The starting design was an antibody Fv, a heavy chain (HC) paired with a light chain (LC), posed against a DUF4116 domain-containing protein from Mycoplasmopsis cynos. Every structure here, and every effect on binding, was computed from models; none of it has been tested at the bench. Residues are numbered straight along each chain, not by an antibody scheme.

Target sequence: MLKIIKNLCLRRVKRNGSALQYVSEELRKDKAFMLEAVKRNGSALQYVSEELRGDRKFVLEAVKQNGEALWDASEELRKEFGKNRDIMLEASEAEW

Starting binder, HC then LC: VH: EVQLQQSGAELVKPGASVKLSCKASGYTFTDYLMHWVKQRPGRGLEWIGRIIPVKGSVKYNLKFKSKATLTVDKPSSTAYMQLSSLTSEDSAVYYCARLEITFFGGIDYWGQGTTLTVSS VL: QAVVTQESALTTSPGETVTLTCRSSTGAVRPSRFANWVQEKPRHLFTGLIGGMGERVPGVPARFSGSLIGNKAALTITGAQTEDEAIYFCALLHNGQWVFGGGTKLTVL

The two are predicted to dock like this:
């Protein structure tokens, strides 16, 4: 049941990232779900929980999947990652 | 002193192909991305695409994906853009411009431009 | 797809503060993302002014600053000089695609 709901949401996110503004707080904290959403639409990172927007490991993976996600990361992570050539090179290679 | 020296003006016939060059000097070529930009009078600037010389990977403006091919020659620090199946719509000035891989720089240095004229 | 809109022309005087704006048809310019700003002077002389993190390109005079005003990106010239007469382009990155504005011709009289 939950897998079916997640898959339906992810199909809509590619065309319209704002669809995520209506998902539950529980889904916004779900790392695997939100990472897949970011992969499909980089603007999806703006809808993750505040805790995840500051989670270094999660945000690093999101940026590797879609470099545009960097702009929705916490200020601290934007400054850290934006100075890191290897991270930014990998982000520039990401599918986006 | 950073310089992007572009190849000279080209006059070509419709249907032909042309390869424009952009030779970089004064910096480490593989530390930057290279953009290509088209300028027509009254039409502003159009982004064509960019290449990452360290890996050779390319991203194109969807509008130019079947028109332009971006390559580099790392030993000579030279970026190339080939334009195919030329029409009068391809008559423009073409620029190369660099962007630092880190996001703290801008699109800072530009080549002098190459004028392409497609005429029958 | 996305259209980036700038003022077509602005006029200022030496010593005045002038602000150029840049907006996207796809919505507000994001607070965490600055536009890239580029200056074109006669004979196709292009130079970068402001990068995507809002930093001035090295060597650019301190009178140039990038910011966000409402839903638009902005370039402010504090204390314009006659040599600032030029065309100014902004560029925005959207979904892996760079889009330039139409350019603003700044006249300094």
């Amino acid at each position: 049941m939950l897998k079916i709901i997640k898959n339906l949401c992810l199909r809509r996110v590619k065309r319209n990232g704002s669809a995520l503004q209506y998902v539950s707080e529980e889904l916004r904290k779900d790392k695997a779900f939100m990472l897949e959403a970011v992969k499909r639409n980089g603007s999806a990172l703006q809808y993750v929980s505040e805790e995840l927007r500051g989670d270094r490991k999660f945000v690093l993976e999101a940026v590797k999947q879609n470099g545009e996600a960097l702009w929705d990361a916490s200020e601290e992570l934007r400054k850290e990652f934006g100075k890191n050539r290897d991270i930014m090179l990998e982000a520039s290679e990401a599918e986006w | 002193e950073v310089q992007l020296q572009q190849s000279g003006a080209e006059l070509v016939k419709p249907g032909a192909s042309v390869k424009l060059s952009c030779k970089a000097s004064g910096y480490t070529f593989t530390d930057y991305l290279m953009h290509w930009v088209k300028q027509r009078p009254g039409r502003g600037l159009e982004w064509i695409g960019r290449i990452i010389p360290v890996k050779g990977s390319v991203k194109y403006n969807l509008k130019f994906k079947s028109k332009a091919t971006l390559t580099v020659d790392k030993p000579s620090s030279t970026a190339y853009m080939q334009l195919s199946s030329l029409t009068s719509e391809d008559s423009a000035v073409y620029y190369c411009a660099r962007l630092e891989i880190t996001f703290f720089g801008g699109i800072d240095y530009w080549g002098q431009g190459t004028t392409l004229t497609v005429s029958s | 797809q996305a259209v980036v809109t700038q003022e077509s022309a602005l006029t200022t005087s030496p010593g005045e503060t002038v602000t150029l704006t840049c907006r996207s048809s796809t919505g507000a310019v994001r607070p965490s993302r600055f536009a890239n700003w580029v200056q074109e002077k006669p004979r196709h002389l292009f130079t970068g002014l402001i990068g995507g993190m809002g930093e001035r390109v090295p060597g650019v005079p301190a009178r140039f600053s990038g910011s966000l005003i409402g839903n638009k990106a902005a370039l402010t010239i504090t204390g314009a000089q006659t040599e600032d007469e030029a065309i100014y382009f902004c560029a925005l990155l959207h979904n892996g695609q760079w889009v330039f504005g139409g350019g603003t011709k700044l006249t300094v009289l």

The binder sat across a mostly helical surface. CDR-H2 lay along the target's C-terminal stretch, where HC R50, I52, V54, K55, S57 and K59 met target L89, S92, E93 and W96. HC D31 paired with target R85. CDR-H3 placed I101, F103 and F104 over target L70, W71, G82, K83, M88 and L89. On the other side, LC R30 and R33 formed salt bridges with target D72 and E68, LC S32 bonded to the backbone of W71, and the backbones of LC N95 and G96 bonded to E68. This was the first baseline.

## Step 1: LC G96D

Per the model, binding after LC G96D moved downward relative to the baseline, which stayed as it was. G96 sits in CDR-L3, where its backbone had hydrogen-bonded to target E68. With D96 the model settled on no dependable placement, so the new contacts can't be read. An acid put beside the acidic E68 would probably be repelled, which fits the predicted loss.

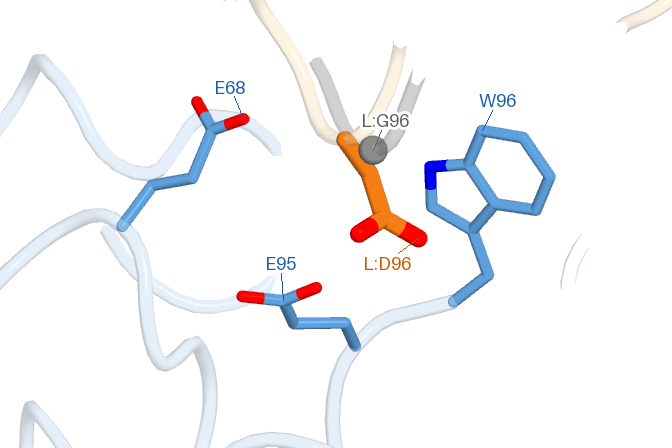
LC G96D beside target E68, E95 and W96, with the old side chain in gray, the new one in orange and the target's residues in blue. The close-ups each come from a single predicted structure, whose polar contacts are dashed; the discussion ignores those that don't recur across predictions.

## Step 2: HC I101V

HC I101V yielded a binder predicted to grip the target just as firmly as the baseline, and the baseline was kept. I101, in CDR-H3, had rested against target M88 and L89, and V101 touched the same two residues. Both side chains are greasy and branched, so the slightly smaller one presumably still served.

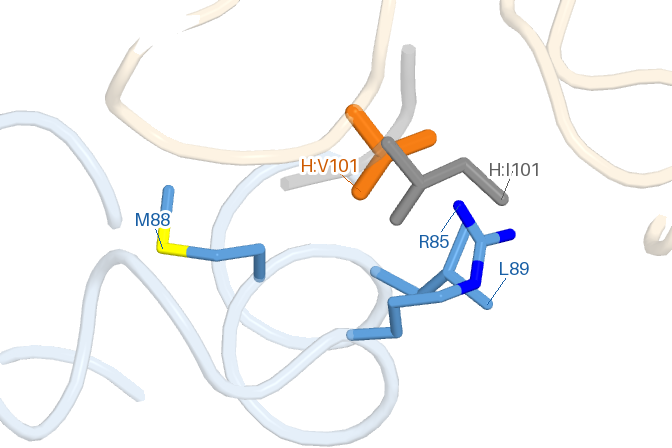
HC I101V near target R85, M88 and L89.

## Step 3: HC K55R with LC N95R

Owing to this pair of swaps, the modelled complex strengthened, and the double variant became the baseline. In CDR-H2, K55 had only packed against target L89 and E93; R55 kept that packing and added a salt bridge to E93. In CDR-L3, R95 kept the backbone bond to E68, while its side chain reached the backbone of target K14 and R40. Both changes plausibly helped, but nothing here separated them.

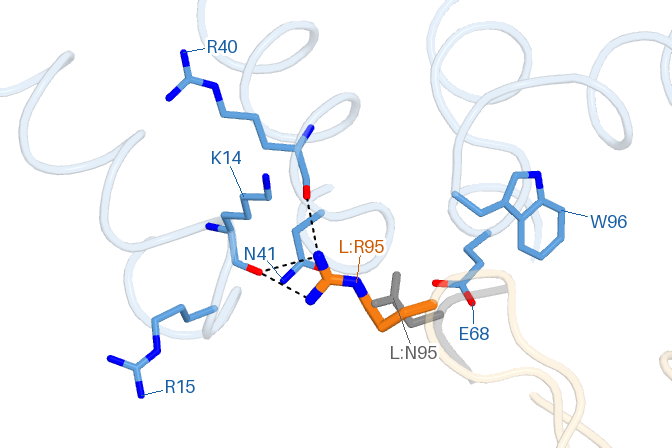
LC N95R near target K14, R15, R40, N41, E68 and W96.

## Step 4: HC T102E

Per the model, binding after HC T102E moved neither up nor down relative to the baseline, which was retained. T102, in CDR-H3, had packed on target K83. E102 only grazed S92, and the salt bridge between HC D31 and target R85 disappeared. The contacts alone would suggest a loss, so they don't explain the level result.

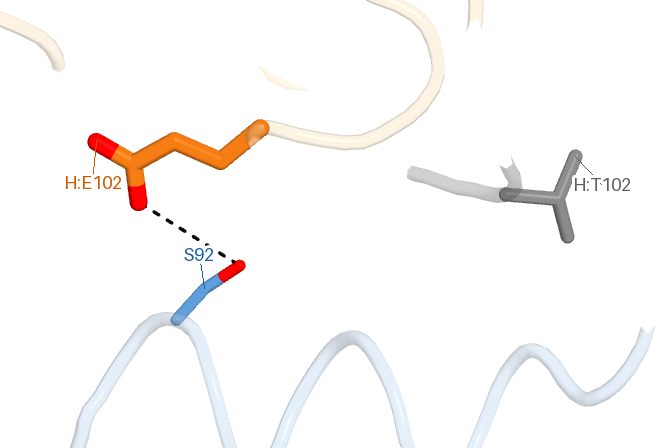
HC T102E near target S92, with the old binder laid onto the new pose.

## Step 5: HC I52L and R55G with LC L93F

These three swaps yielded a binder predicted to grip the target far less firmly than the baseline, which stood. I52 had packed on target L89, R55 had paired with E93, and LC L93 had rested on W96. None of the replacements had a dependable modelled position. G55 has no side chain with which to answer E93's charge, a likely part of the loss, though the three changes can't be told apart.

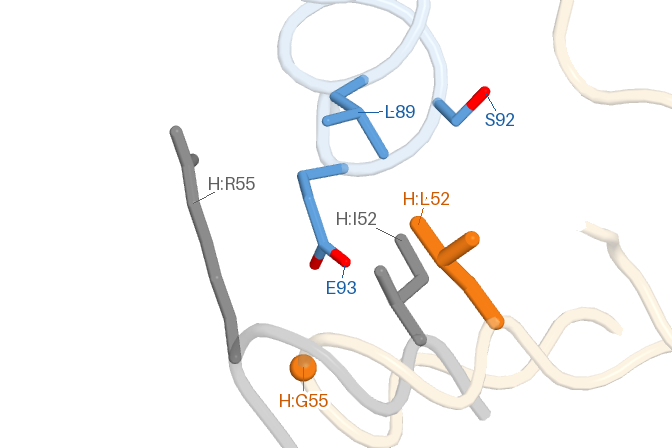
HC I52L and R55G near target L89, S92 and E93.

## Step 6: HC R50A and S57F with LC R95K

Owing to this trio, the modelled complex weakened severely, and the baseline was unchanged. The side chain of R50 had bonded to the backbone of target S92, S57 had bonded to E93, and LC R95 had held the backbone of K14 and R40. The new pose was too uncertain to show what replaced them. A50 and F57 have no polar side-chain group to restore those bonds, which may account for some of the drop.

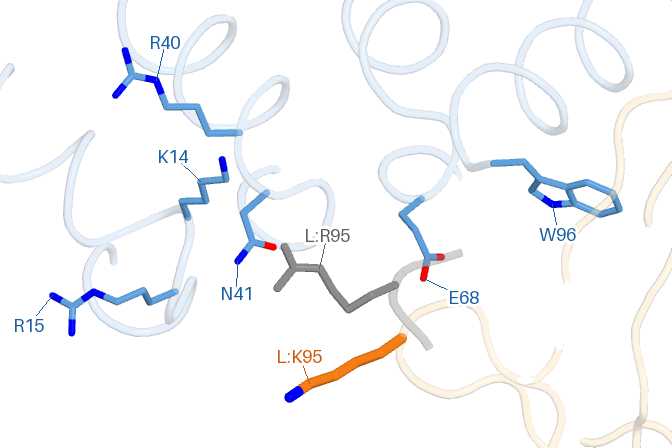
LC R95K near target K14, R15, R40, N41, E68 and W96.

## Step 7: HC R55K and F103V with LC G96F

Per the model, binding after these three swaps moved downward relative to the baseline, which was kept. K55 still packed on target E93 but lost the salt bridge and the contact with L89. V103 held the same contacts as F103 at G82, including the bond between backbones. LC F96 packed on E68 and W96 in place of G96's backbone bond to E68. The lost charge pairing at position 55 is one plausible contributor among the three.

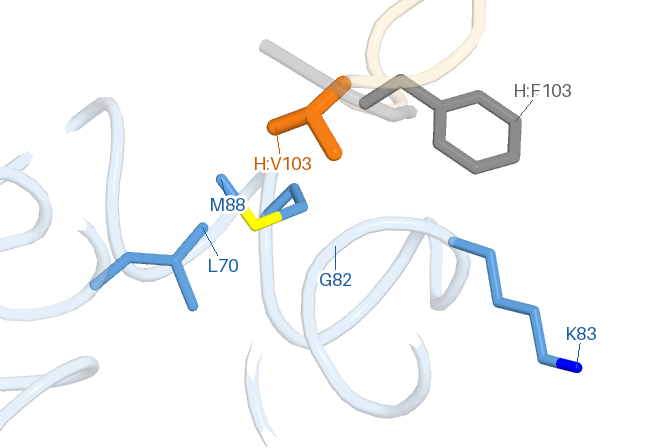
HC F103V near target L70, G82, K83 and M88.

## Step 8: HC F104W

HC F104W yielded a binder predicted to grip the target more firmly than the baseline, and it was carried forward. F104, in CDR-H3, had packed on target L70 and W71. W104 kept both, spread onto G67, M88, A91 and W96, and hydrogen-bonded to S92. Since this swap stood alone, the predicted gain belongs to it; the larger aromatic ring probably filled the greasy pocket better.

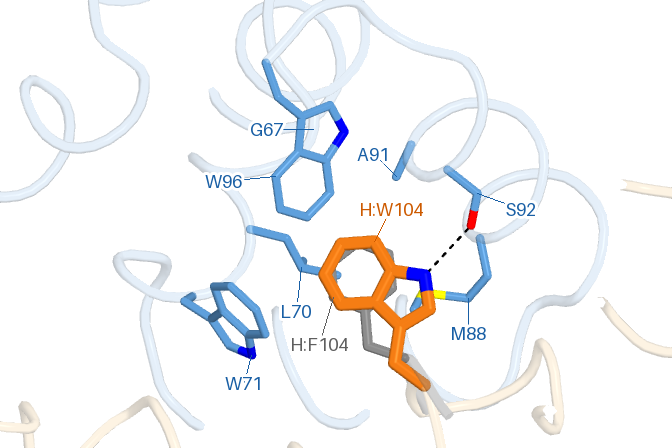
HC F104W among target G67, L70, W71, M88, A91, S92 and W96.

## Step 9: LC G52F

Owing to LC G52F, the modelled complex weakened severely, so the baseline held. G52, in CDR-L2, had made only slight contact with target W71, and F52 packed on it properly. HC F103 also shifted towards L70, W71 and R78, giving up K83, while HC K59 lost its bond to the backbone of S92. These modest trades don't explain so large a predicted drop.

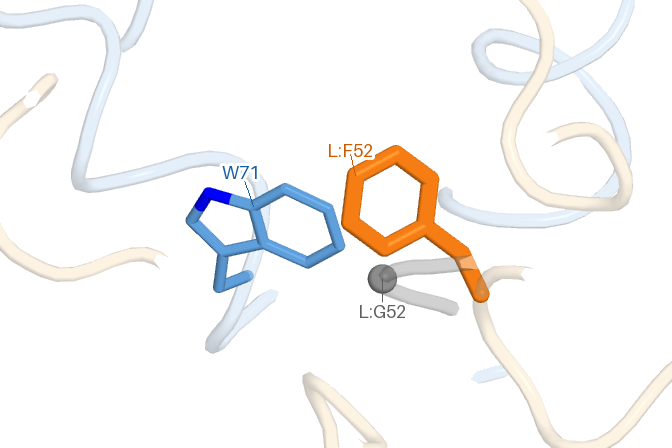
LC G52F beside target W71.

## Step 10: HC F103Y with LC S32R and G52D

Per the model, binding after this trio moved neither up nor down relative to the baseline, which was retained. Y103 kept the backbone bond to target G82 and the packing on K83, but lost contact with K79. LC R32 gained a salt bridge to D72 while sitting near the like-charged R53 and R78, and D52 packed on W71. Attraction and repulsion around R32 may have roughly cancelled.

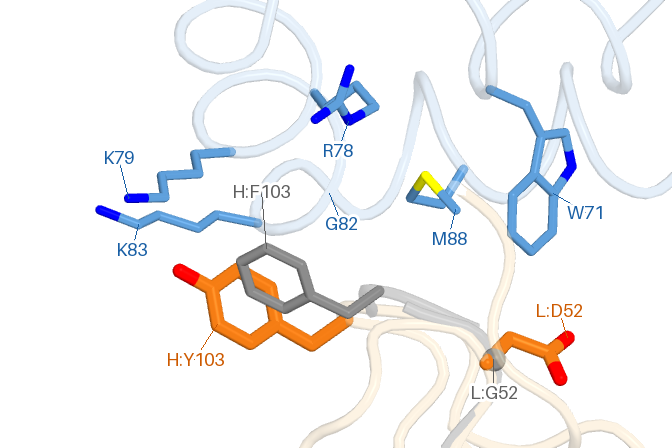
HC F103Y and LC G52D near target W71, R78, K79, G82, K83 and M88.

## Step 11: LC S32K, R33I and G96Y

These three LC swaps yielded a binder predicted to grip the target less firmly than the baseline, which stayed in place. S32 had bonded to the backbone of target W71; K32 instead sat close to R78, a like charge. I33 still packed on W71 but lost R33's salt bridge to E68. Y96 packed on W96, which G96 had only brushed. The lost charge pair at position 33 probably mattered, though the swaps came together.

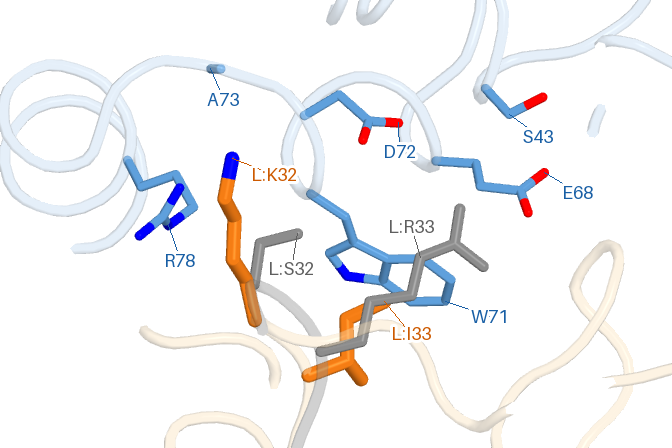
LC S32K and R33I near target S43, E68, W71, D72, A73 and R78.

## Step 12: HC R55H

Owing to HC R55H, the modelled complex weakened, and the baseline was kept. R55 had packed on target E93 and formed a salt bridge with it. H55 kept the packing but made only a hydrogen bond. Histidine is often uncharged near neutral pH, so it is likely a poorer partner for an acid than arginine.

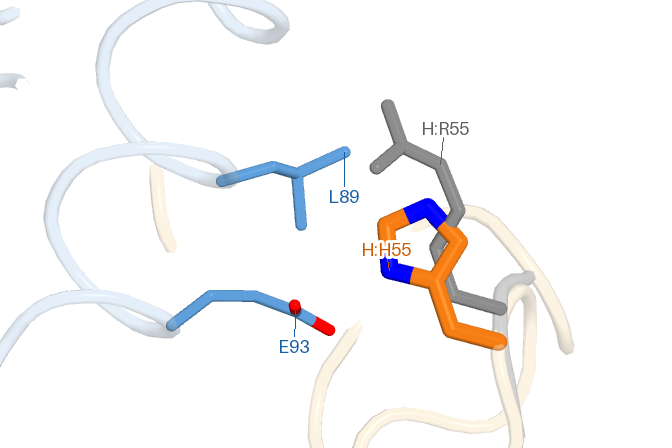
HC R55H near target L89 and E93.

## Step 13: HC E100Q and T102E with LC G52F

Per the model, binding after these three swaps moved upward relative to the baseline, and the triple variant replaced it. Position 100 made no lasting target contact before or after. E102 packed on target K83 and R85, as T102 had, and its negative charge probably suits those two bases. LC F52 packed on W71 and its backbone bonded there too. Yet G52F alone had fared far worse and T102E alone had changed little, so the gain belongs to the combination, and the contacts don't show why it worked.

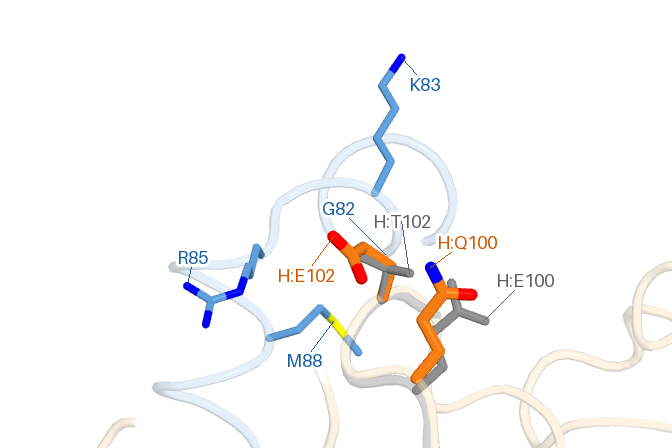
HC T102E and E100Q near target G82, K83, R85 and M88.

## Step 14: LC S32W

LC S32W yielded a binder predicted to grip the target just as firmly as the baseline, which was retained. S32's side chain had bonded to the backbone of target W71. W32 bonded to W71 through its own backbone instead and still packed on R78, while LC R30 gained a bond to Q46. The preserved contacts are probably why the much larger side chain was tolerated.

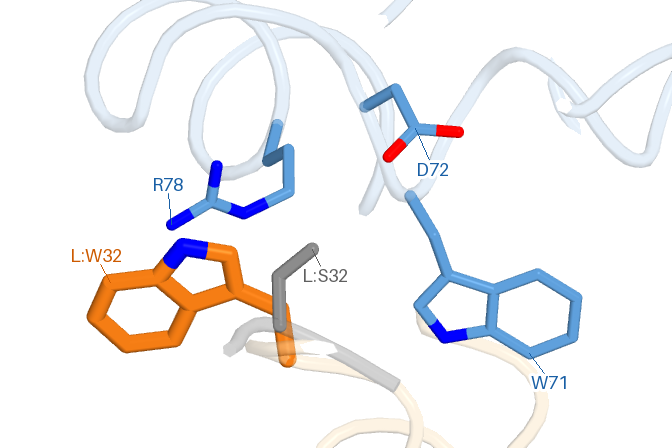
LC S32W near target W71, D72 and R78.

## Step 15: HC R55Y

Owing to HC R55Y, the modelled complex weakened severely, and the baseline stood. Y55 packed on target L89 and E93, but the salt bridge to E93 was gone. Neighboring contacts went as well, including HC V54 on L89 and HC K59's bond to the backbone of S92. An uncharged ring probably can't replace arginine's positive charge here.

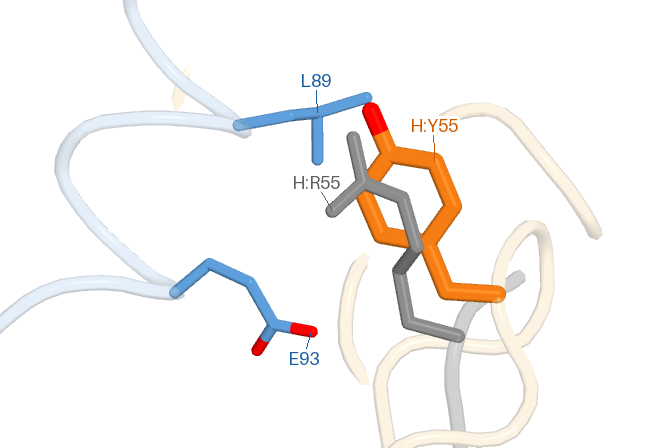
HC R55Y near target L89 and E93.

## Step 16: HC W104Y with LC S32V

Per the model, binding after this pair moved sharply downward relative to the baseline, which was kept. W104 had covered target L70, W71, M88, A91 and W96 and bonded to S92. Y104 left all of them and packed on K79, G82 and K83. LC V32 made no lasting contact, having no polar side-chain group to bond to W71's backbone. The lost aromatic packing is the likelier main cause, but the pair wasn't separated.

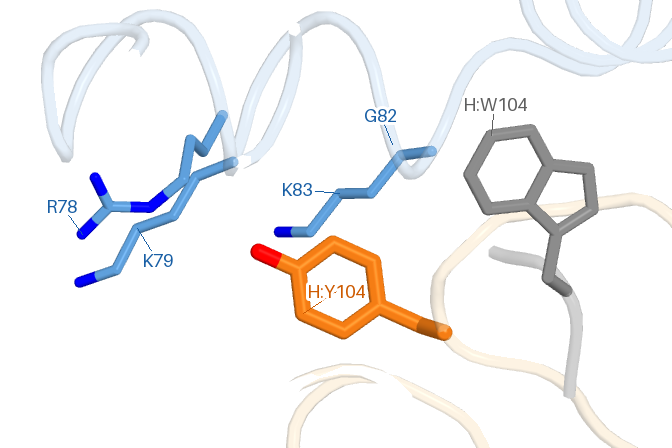
HC W104Y near target R78, K79, G82 and K83, with the old binder laid onto the new pose.

## Step 17: HC F103V

HC F103V yielded a binder predicted to grip the target far less firmly than the baseline, which was unchanged. F103 had packed on target K79, G82 and K83. V103 kept only the backbone bond to G82, and neighboring W104 lost its contacts with A91, S92 and W96. The smaller side chain probably left a gap that unsettled the loop.

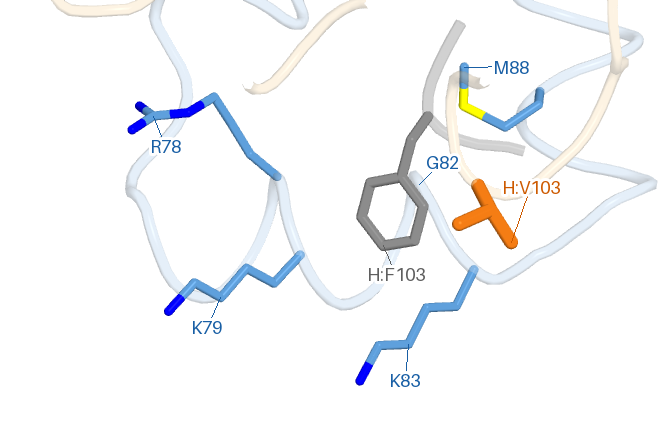
HC F103V near target R78, K79, G82, K83 and M88.

## Step 18: HC R55V and F103Y with LC L93D

Owing to this trio, the modelled complex weakened severely, and the baseline remained. V55 touched target E93 without a salt bridge, and HC S57 lost its contacts with E93. Y103 kept the backbone bond to G82 and the packing on K83. LC D93 gave up L93's packing on W71 and W96 and sat near E68, a like charge. Lost attraction at 55 and added repulsion at 93 both fit the drop, but their shares are unknown.

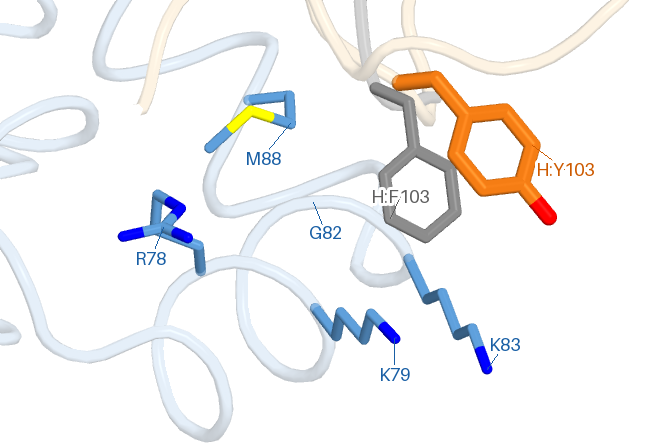
HC F103Y near target R78, K79, G82, K83 and M88.

## The final design

The best design overall was the one from step 13, carrying HC K55R, E100Q, T102E and F104W with LC G52F and N95R. It was predicted to bind far better than the start, with moderate confidence in the modelled interface.

Final binder, HC then LC: VH: EVQLQQSGAELVKPGASVKLSCKASGYTFTDYLMHWVKQRPGRGLEWIGRIIPVRGSVKYNLKFKSKATLTVDKPSSTAYMQLSSLTSEDSAVYYCARLQIEFWGGIDYWGQGTTLTVSS VL: QAVVTQESALTTSPGETVTLTCRSSTGAVRPSRFANWVQEKPRHLFTGLIGFMGERVPGVPARFSGSLIGNKAALTITGAQTEDEAIYFCALLHRGQWVFGGGTKLTVL

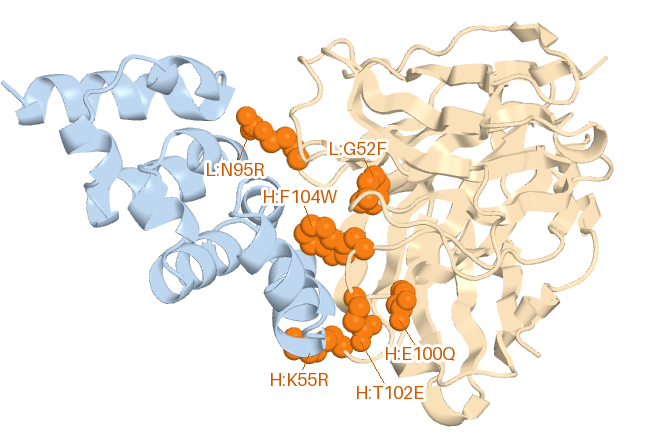
The whole final complex, with the target in pale blue, the binder in pale orange and the side chains that differ from the start as orange spheres.

## What this target wants from a binder

The predictions favor a large aromatic at HC 104, set among target L70, W71, M88, A91 and W96. Tryptophan beat phenylalanine in a clean comparison, while tyrosine fared badly alongside a second swap. HC 103 favors phenylalanine: valine alone was far worse, and tyrosine held level in one combination but not in another.

HC 55 favors arginine, facing target E93. Histidine and tyrosine each lost ground alone, and lysine, glycine and valine did so in company. Nearby, HC R50 and S57 supply polar contacts to S92 and E93 that look worth keeping, though they were only changed together. HC 101 accepts either isoleucine or valine.

On the light chain, the predictions favor keeping R33 opposite E68, and an arginine at 95 that reaches backbone on the target, though neither was tested alone. Position 32 tolerates serine or tryptophan. Position 96 is best left as glycine: aspartate alone was worse, and larger rings appeared only in losing combinations. An acid near E68 looks unwise. Phenylalanine at LC 52 depends on its company, since it was harmful alone yet part of the best design with HC E100Q and T102E.